Designing a minibinder against a ribosomal subunit interface protein

The target is the ribosomal subunit interface protein from Candidatus Harrisonbacteria.

Target sequence: MNISIKGTNLDLTSSIKEFIEEKIGSLHKFIGKTELEEDVKVFVEIARTTRHHAKGEVFYAEATMHMHTHTFRAEDTSEDIRVSINNVRHKLEEQIKKHRDAHLSS

Starting binder sequence: MSESERELEELRRQIKEVYRAWNEFEDEYEAAGGLDPELYEKKTKEFIKMINDLAYKEKEAELKQ

Predicted structure:
């Protein structure tokens, strides 16, 4: 699995990069029996929005996963960047499982 | 190795332990059937809090170098 990370309007620290690699990387266990897991590419964008600064920060996360001929995409926004990333991971997991289950039943 | 480097290594080790425990919890949850979404949400928030706290300490330790 190849993970590319882009940060906008935030400090892309080693801790945040490691969190993305750990949580998004864990999706490999749902990818199924592809010949080469390393052919799966994920593009992750994280951003701090500039809206409503006075009351708190809002963090956007998005991931686009290219697996064979299929593309999965999810996004989430929350007050904590790690929450946003984890929610994206969960949404991708559900899409992957649904895609896998549809193929098994056919 | 300096005192701050030892602190950083220990903090990073603790972060890895949180990831290991989180992965173990998710595997056990799936094996049990995944039937308690309130437990899942609660545990997930706890793991994220642990990572946030450790990442804050890691940032402080990095600034000492």
């Amino acid at each position: 699995m190849n993970i590319s990370i882009k940060g906008t309007n935030l400090d892309l620290t080693s801790s945040i990069k490691e969190f993305i690699e750990e949580k998004i990387g864990s999706l490999h266990k749902f990818i199924g029996k592809t010949e080469l897991e390393e052919d799966v590419k994920v593009f992750v964008e994280i951003a701090r929005t500039t809206r409503h600064h006075a009351k708190g920060e809002v963090f956007y996360a998005e991931a686009t996963m290219h697996m064979h001929t299929h593309t999965f995409r999810a996004e989430d926004t929350s007050e904590d960047i790690r929450v946003s990333i984890n929610n994206v991971r969960h949404k991708l997991e559900e899409q992957i499982k649904k895609h896998r289950d549809a193929h098994l039943s056919s | 190795m300096s005192e701050s480097e030892r602190e950083l290594e220990e903090l990073r080790r603790q972060i890895k332990e949180v990831y290991r425990a989180w992965n173990e919890f998710e595997d056990e949850y799936e094996a049990a059937g995944g039937l308690d979404p309130e437990l899942y949400e609660k545990k997930t928030k706890e793991f994220i809090k642990m990572i946030n706290d450790l990442a804050y300490k890691e940032k402080e330790a990095e600034l000492k170098q």

Every structure and binding outcome here is a computational prediction, and none comes from an assay.

Would Y19L and E26D, both in the binder's first helix, make the starting design better?

Prediction: Probably not; it looks far worse. In the starting design, binder Y19 lies against target E18, F19 and E22, while binder E26 forms salt bridges with target K23 and R89. With both side chains shortened, the candidate cannot be placed reliably on the target, and neither change can be blamed alone. The starting design remains the reference, the best design so far, on which each candidate is built.

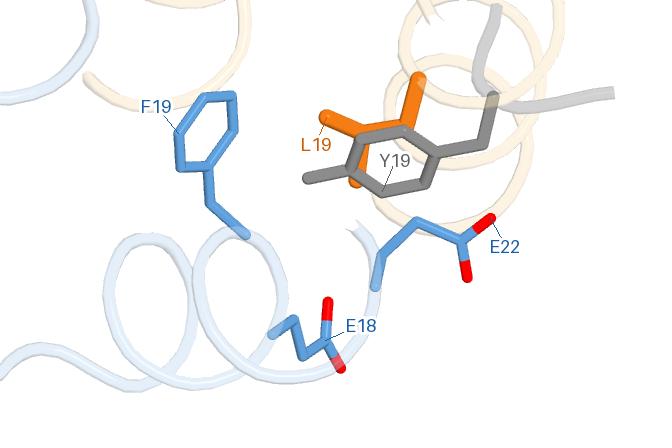
Y19L is shown beside target E18, F19 and E22, with the old side chain gray, the new one orange and target residues blue. Throughout, dashed lines are the polar contacts of just the one model drawn; only those that persist from model to model count as bonds in the text.

How would Y19H with W22D change the binder's engagement with the target?

Prediction: The pair weakens engagement. Binder H19 keeps the tyrosine's neighbors. One helical turn along, W22 had covered target F19, K23 and N86, whereas D22 makes a salt bridge to K23. Binder I48 gains contact with target F19, but these additions apparently cannot replace the large aromatic surfaces.

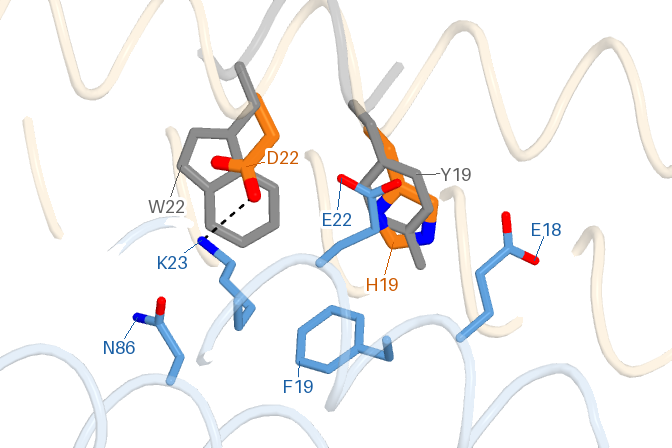
Y19H and W22D are shown with target E18, F19, E22, K23 and N86.

Does Y19L with E58G help or hurt?

Prediction: It hurts a great deal. Binder L19 touches target F19, E22 and K23, giving up E18. Binder E58, in the second helix, only grazed target S15, and glycine makes no lasting contact. Glycine also tends to destabilize helices, which may matter more than that small loss.

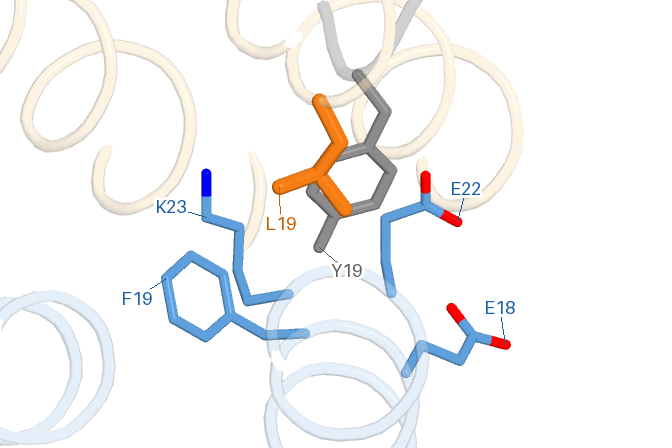
Y19L is shown with target E18, F19, E22 and K23.

Would Y19L alone make the binder better?

Prediction: Probably not; it looks worse. Leucine still meets target E18, F19 and E22, and binder K16 now reaches E18, but a branched side chain may cover this patch less well than a flat ring. The milder loss suggests that E26D and E58G each added harm in the earlier pairs.

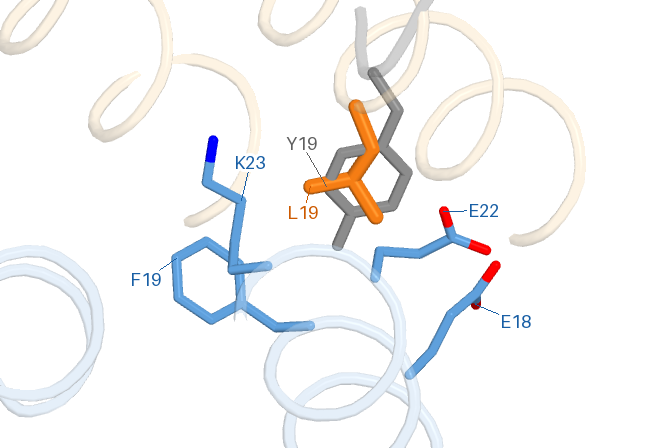
Y19L is shown among target E18, F19, E22 and K23.

How would I15V with E26K affect engagement?

Prediction: Engagement weakens sharply, and no dependable binding position emerges. Binder I15 had only brushed target E18. The charge reversal is the likelier cause, since it puts a positive lysine where glutamate paired with the target's positive K23 and R89, though this candidate does not separate the changes.

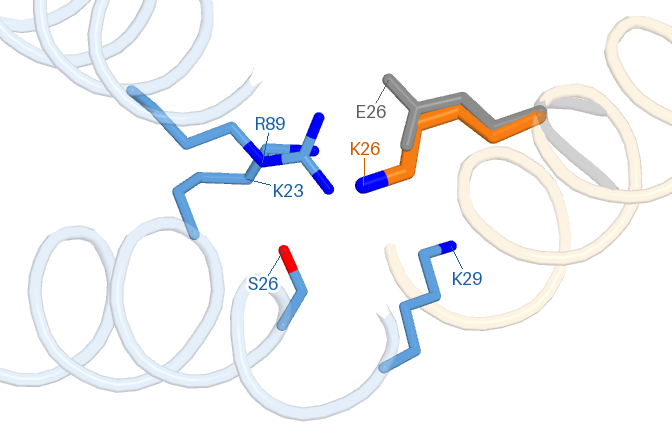
E26K is laid onto the reference's pose beside target K23, S26, K29 and R89.

Does E26D by itself help or hurt?

Prediction: It hurts badly, leaving the binder's placement uncertain. Aspartate keeps the negative charge but is one carbon shorter. With the rest of the starting sequence around it, it may lack the reach to engage target K23 and R89 together.

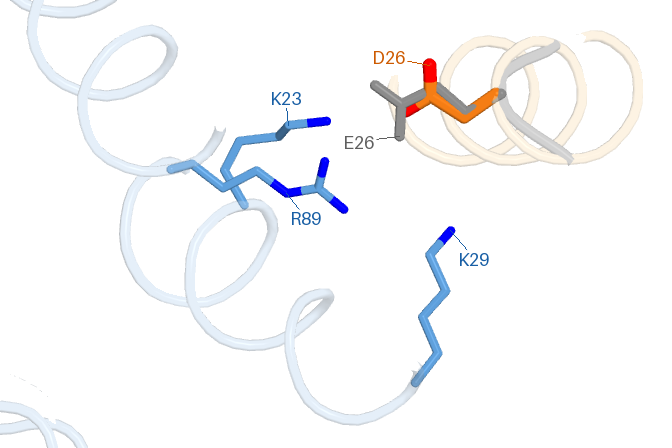
E26D is laid onto the reference's pose beside target K23, K29 and R89.

Would I51L, in the second helix, make the binder better?

Prediction: Probably, yes. Isoleucine touched target F19 and R82, while leucine touches only F19, and binder N23 loses its hydrogen bond to target E22. These contacts do not explain the gain, although leucine may fit the F19 ring better and generally suits helices well. I51L is carried forward in the new reference.

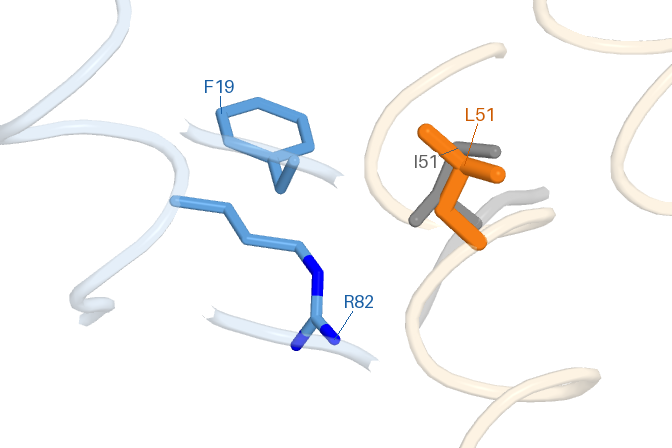
I51L is shown with target F19 and R82.

How would Y19H with Y40Q alter engagement?

Prediction: Engagement weakens. Binder H19 keeps target F19 and E22 but loses E18. In the second helix, binder Y40 had rested against target H90 and hydrogen-bonded to it, whereas glutamine hardly reaches it. Binder E26 also loses its salt bridges to target K23 and R89, so the cost may be spread across the interface.

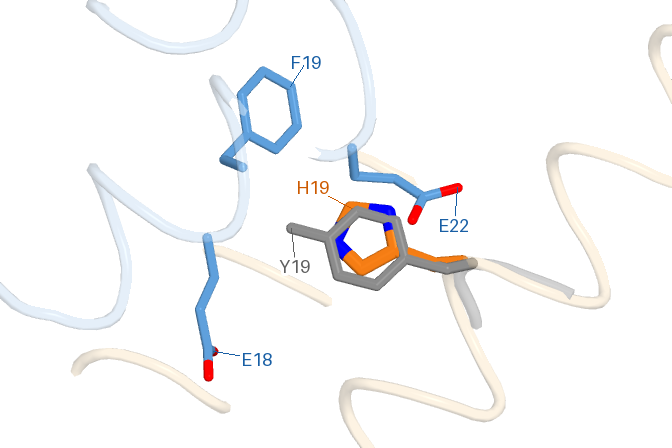
Y19H is shown with target E18, F19 and E22.

Does I15S with I48V help or hurt?

Prediction: It hurts greatly, and no convincing complex forms. Binder I48 sat against target R82 and V83, and valine offers less nonpolar surface there. Binder I15 scarcely met target E18, but serine could unsettle the binder's own helix. Either change may be responsible.

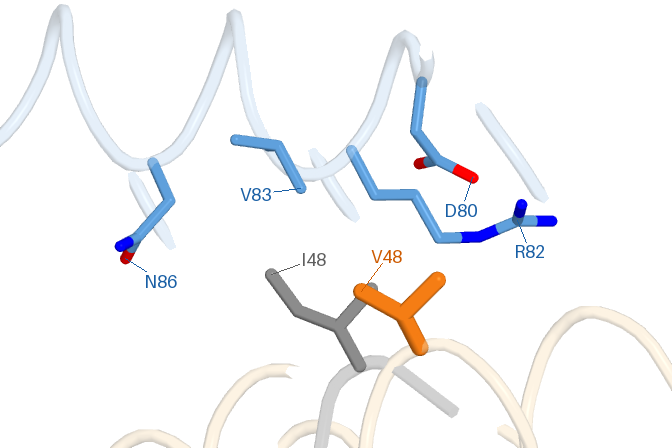
I48V is shown with target D80, R82, V83 and N86.

Would Y19N improve the binder?

Prediction: Probably not; it looks much worse. Asparagine touches target F19 and E22 but misses E18. Binder K16, W22 and N23 gain contacts, yet binder E26 loses its salt bridge to target R89, and binder Y40 and I48 no longer nestle against target H90 and R82, respectively. A small polar residue seems unable to seat the binder as tyrosine does.

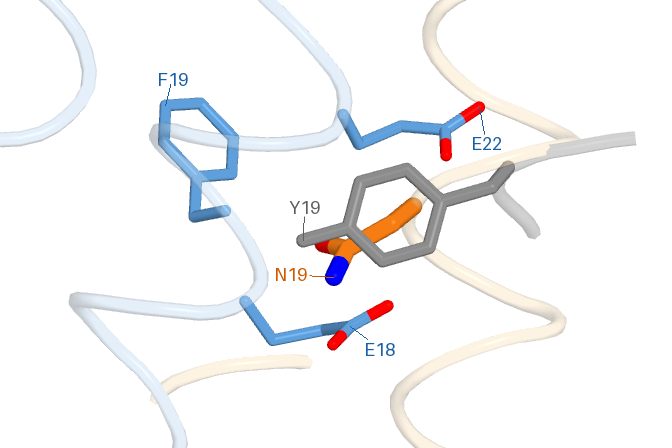
Y19N is shown with target E18, F19 and E22.

How would N52S change engagement?

Prediction: It weakens engagement severely, leaving no trustworthy bound arrangement. Binder N52, in the second helix, hydrogen-bonds to target D80 and R82. Its amide can donate to an acid while accepting from an arginine, and serine's shorter side chain probably cannot span these partners.

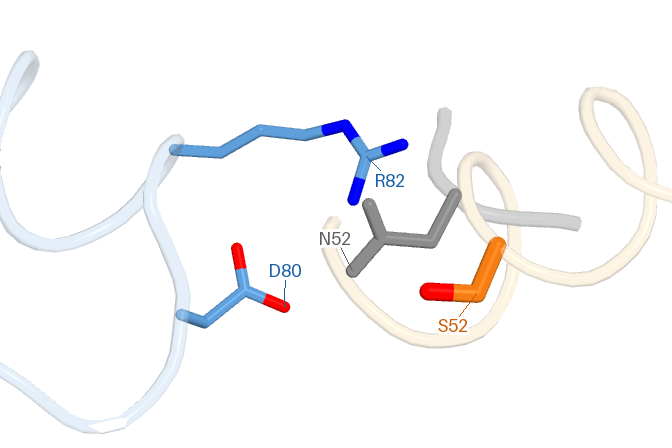
N52S is shown with target D80 and R82.

Does W22F with E26D help or hurt?

Prediction: It helps. Binder F22 preserves tryptophan's contacts with target F19, K23 and N86, while binder D26 pairs with K23 but lets go of R89. Binder E30 now touches target F30, binder K45 meets target V83, and binder Y40 moves its hydrogen bond from target H90 to N86.

E26D alone was very harmful in the starting design, so context appears to matter. The smaller ring may let the shorter acid approach, but L51 is now present too, and W22F is never tried alone. Both changes join I51L in the reference.

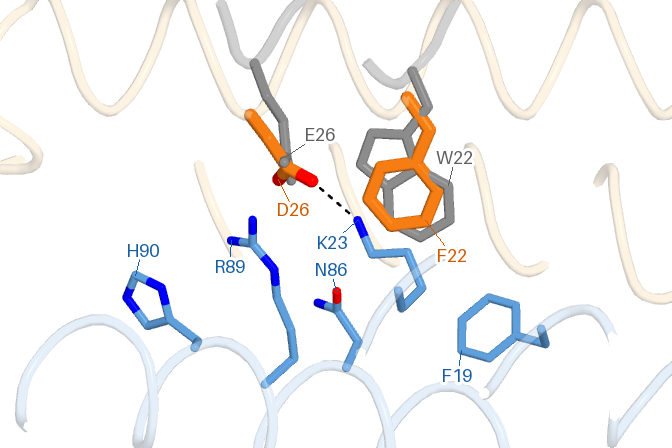
W22F and E26D are shown with target F19, K23, N86, R89 and H90.

Would D26A with Y29A make the binder better?

Prediction: Probably not; it looks far worse, with no settled position on the target. Alanine cannot make binder D26's salt bridge to target K23, which is a plausible cause. Binder Y29 only skimmed target H90, though removing its ring could also contribute.

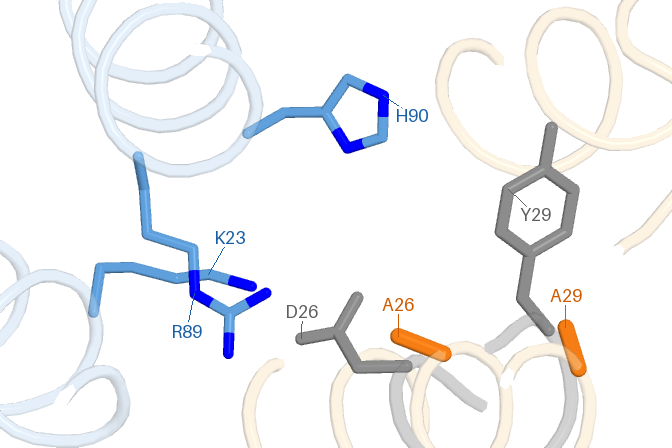
D26A and Y29A are shown with target K23, R89 and H90.

How would F22Y affect engagement?

Prediction: It weakens engagement greatly. The ring still lies against target F19 and K23 but loses N86, and binder K45 parts from target V83. The only addition is a hydroxyl. Because the larger tryptophan was accommodated earlier, a poorly placed polar tip seems a likelier problem than bulk alone.

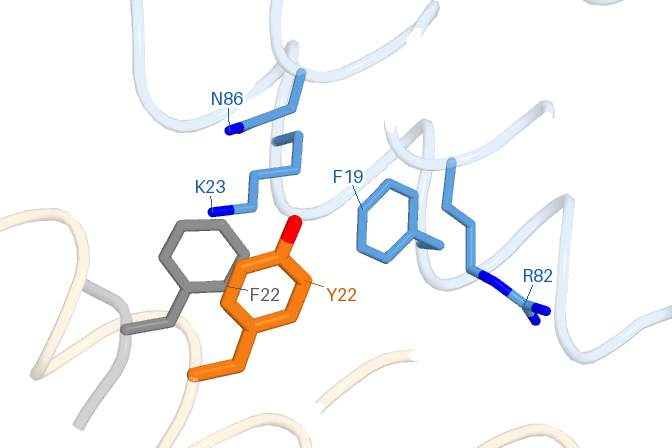
F22Y is shown with target F19, K23, R82 and N86.

Does F22K help or hurt?

Prediction: It hurts severely. The ring's contacts with target F19, K23 and N86 give way to a positive charge close to K23, itself positive. Binder K45 loses target V83, and binder I48 loses target F19. Repulsion and lost nonpolar contact probably act together.

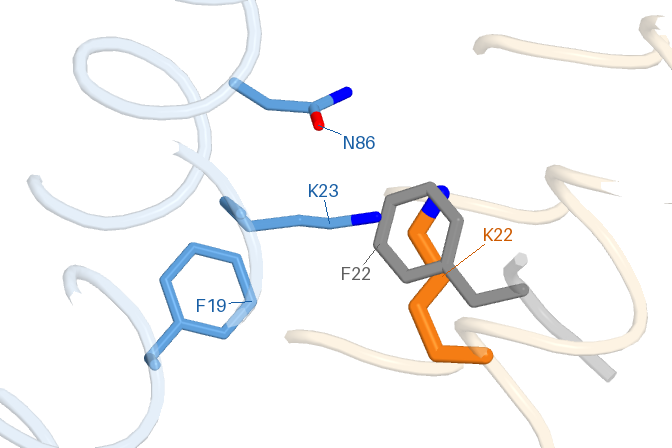
F22K is shown with target F19, K23 and N86.

Would I15L with L51D improve the binder?

Prediction: Probably not; it looks much worse, and where it would sit is unclear. I15L is a conservative change at the fringe, near target E18. L51D replaces a nonpolar partner of target F19 with a charge that is costly to bury, making it the stronger suspect, though it is not tested alone.

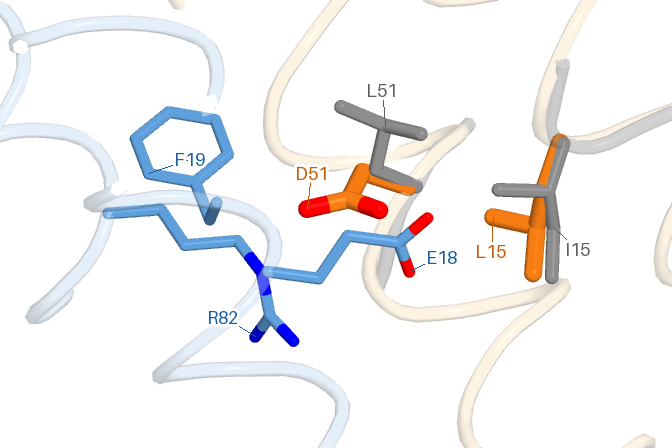
L51D and I15L are laid onto the reference's pose beside target E18, F19 and R82.

How would E30F with L51A change engagement?

Prediction: Engagement becomes far weaker. Binder E30 touched target F30 but lay near the like-charged E93, and its replacement meets target H90 instead. Binder A51 loses target F19 and only grazes R82. Polar contacts rearrange, including a new salt bridge from binder D26 to target R89, while binder Y40 and K45 lose their close fit with target H90 and V83, respectively. Uncovering F19 may outweigh any relief from repulsion, but the two effects cannot be separated.

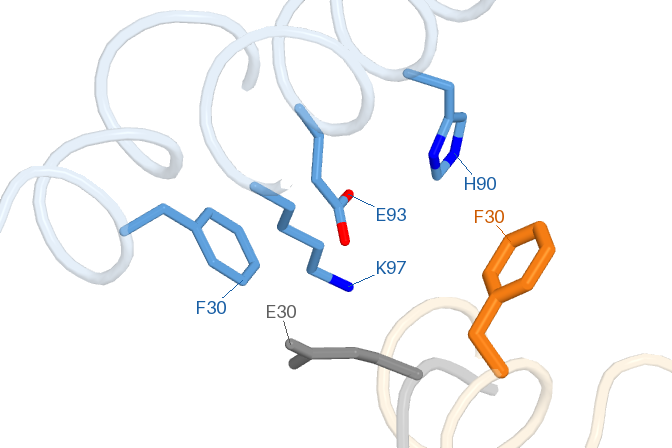
Binder E30F is shown with target F30, H90, E93 and K97.

Does I15Y with D27Y help or hurt?

Prediction: It hurts a great deal, and the complex is no longer well defined. Tyrosine cannot replace binder D27's salt bridge to target K29, and a bulky ring at binder position 15 might crowd the edge near target E18. Either could account for the loss.

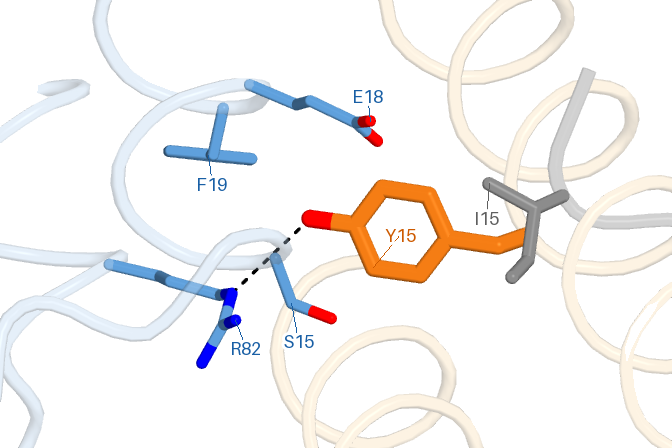
I15Y is shown with target S15, E18, F19 and R82.

The best design overall carries W22F, E26D and I51L, and it is predicted to be far better than the starting binder.

Final binder sequence: MSESERELEELRRQIKEVYRAFNEFDDEYEAAGGLDPELYEKKTKEFIKMLNDLAYKEKEAELKQ

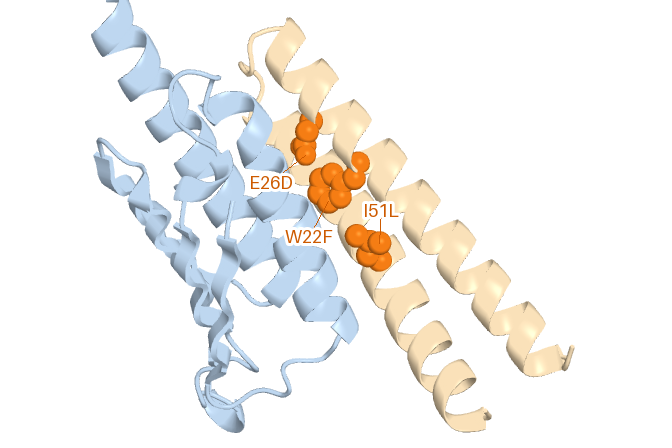
The final complex is shown with the target pale blue, the binder pale orange, and the W22F, E26D and I51L side chains as orange spheres.

Against this target, the predictions favor a binder that surrounds target F19 with aromatic and nonpolar side chains: Y19 and F22 from the first helix, and I48 and L51 from the second. At binder position 19, tyrosine fares better than leucine or asparagine, and both candidates containing histidine fall short. Position 22 prefers phenylalanine to tyrosine or lysine, and position 51 prefers leucine to isoleucine.

Around that core, the predictions favor acids at binder positions 26 and 27, facing target K23 and K29, with the suitable length at 26 apparently depending on the surrounding residues. They also favor the amide of binder N52 between target D80 and R82. Binder Y40 extends the modelled interface to target N86 and H90, binder K45 to target V83, and binder E30 to target F30.

The changes predicted to be worth avoiding are shrinking Y19 or N52 and adding a hydroxyl or positive charge at position 22. With less certainty, because the evidence comes from paired changes, the same goes for removing the acids that face the target's lysines, putting glycine in the second helix, and making position 51 small or charged.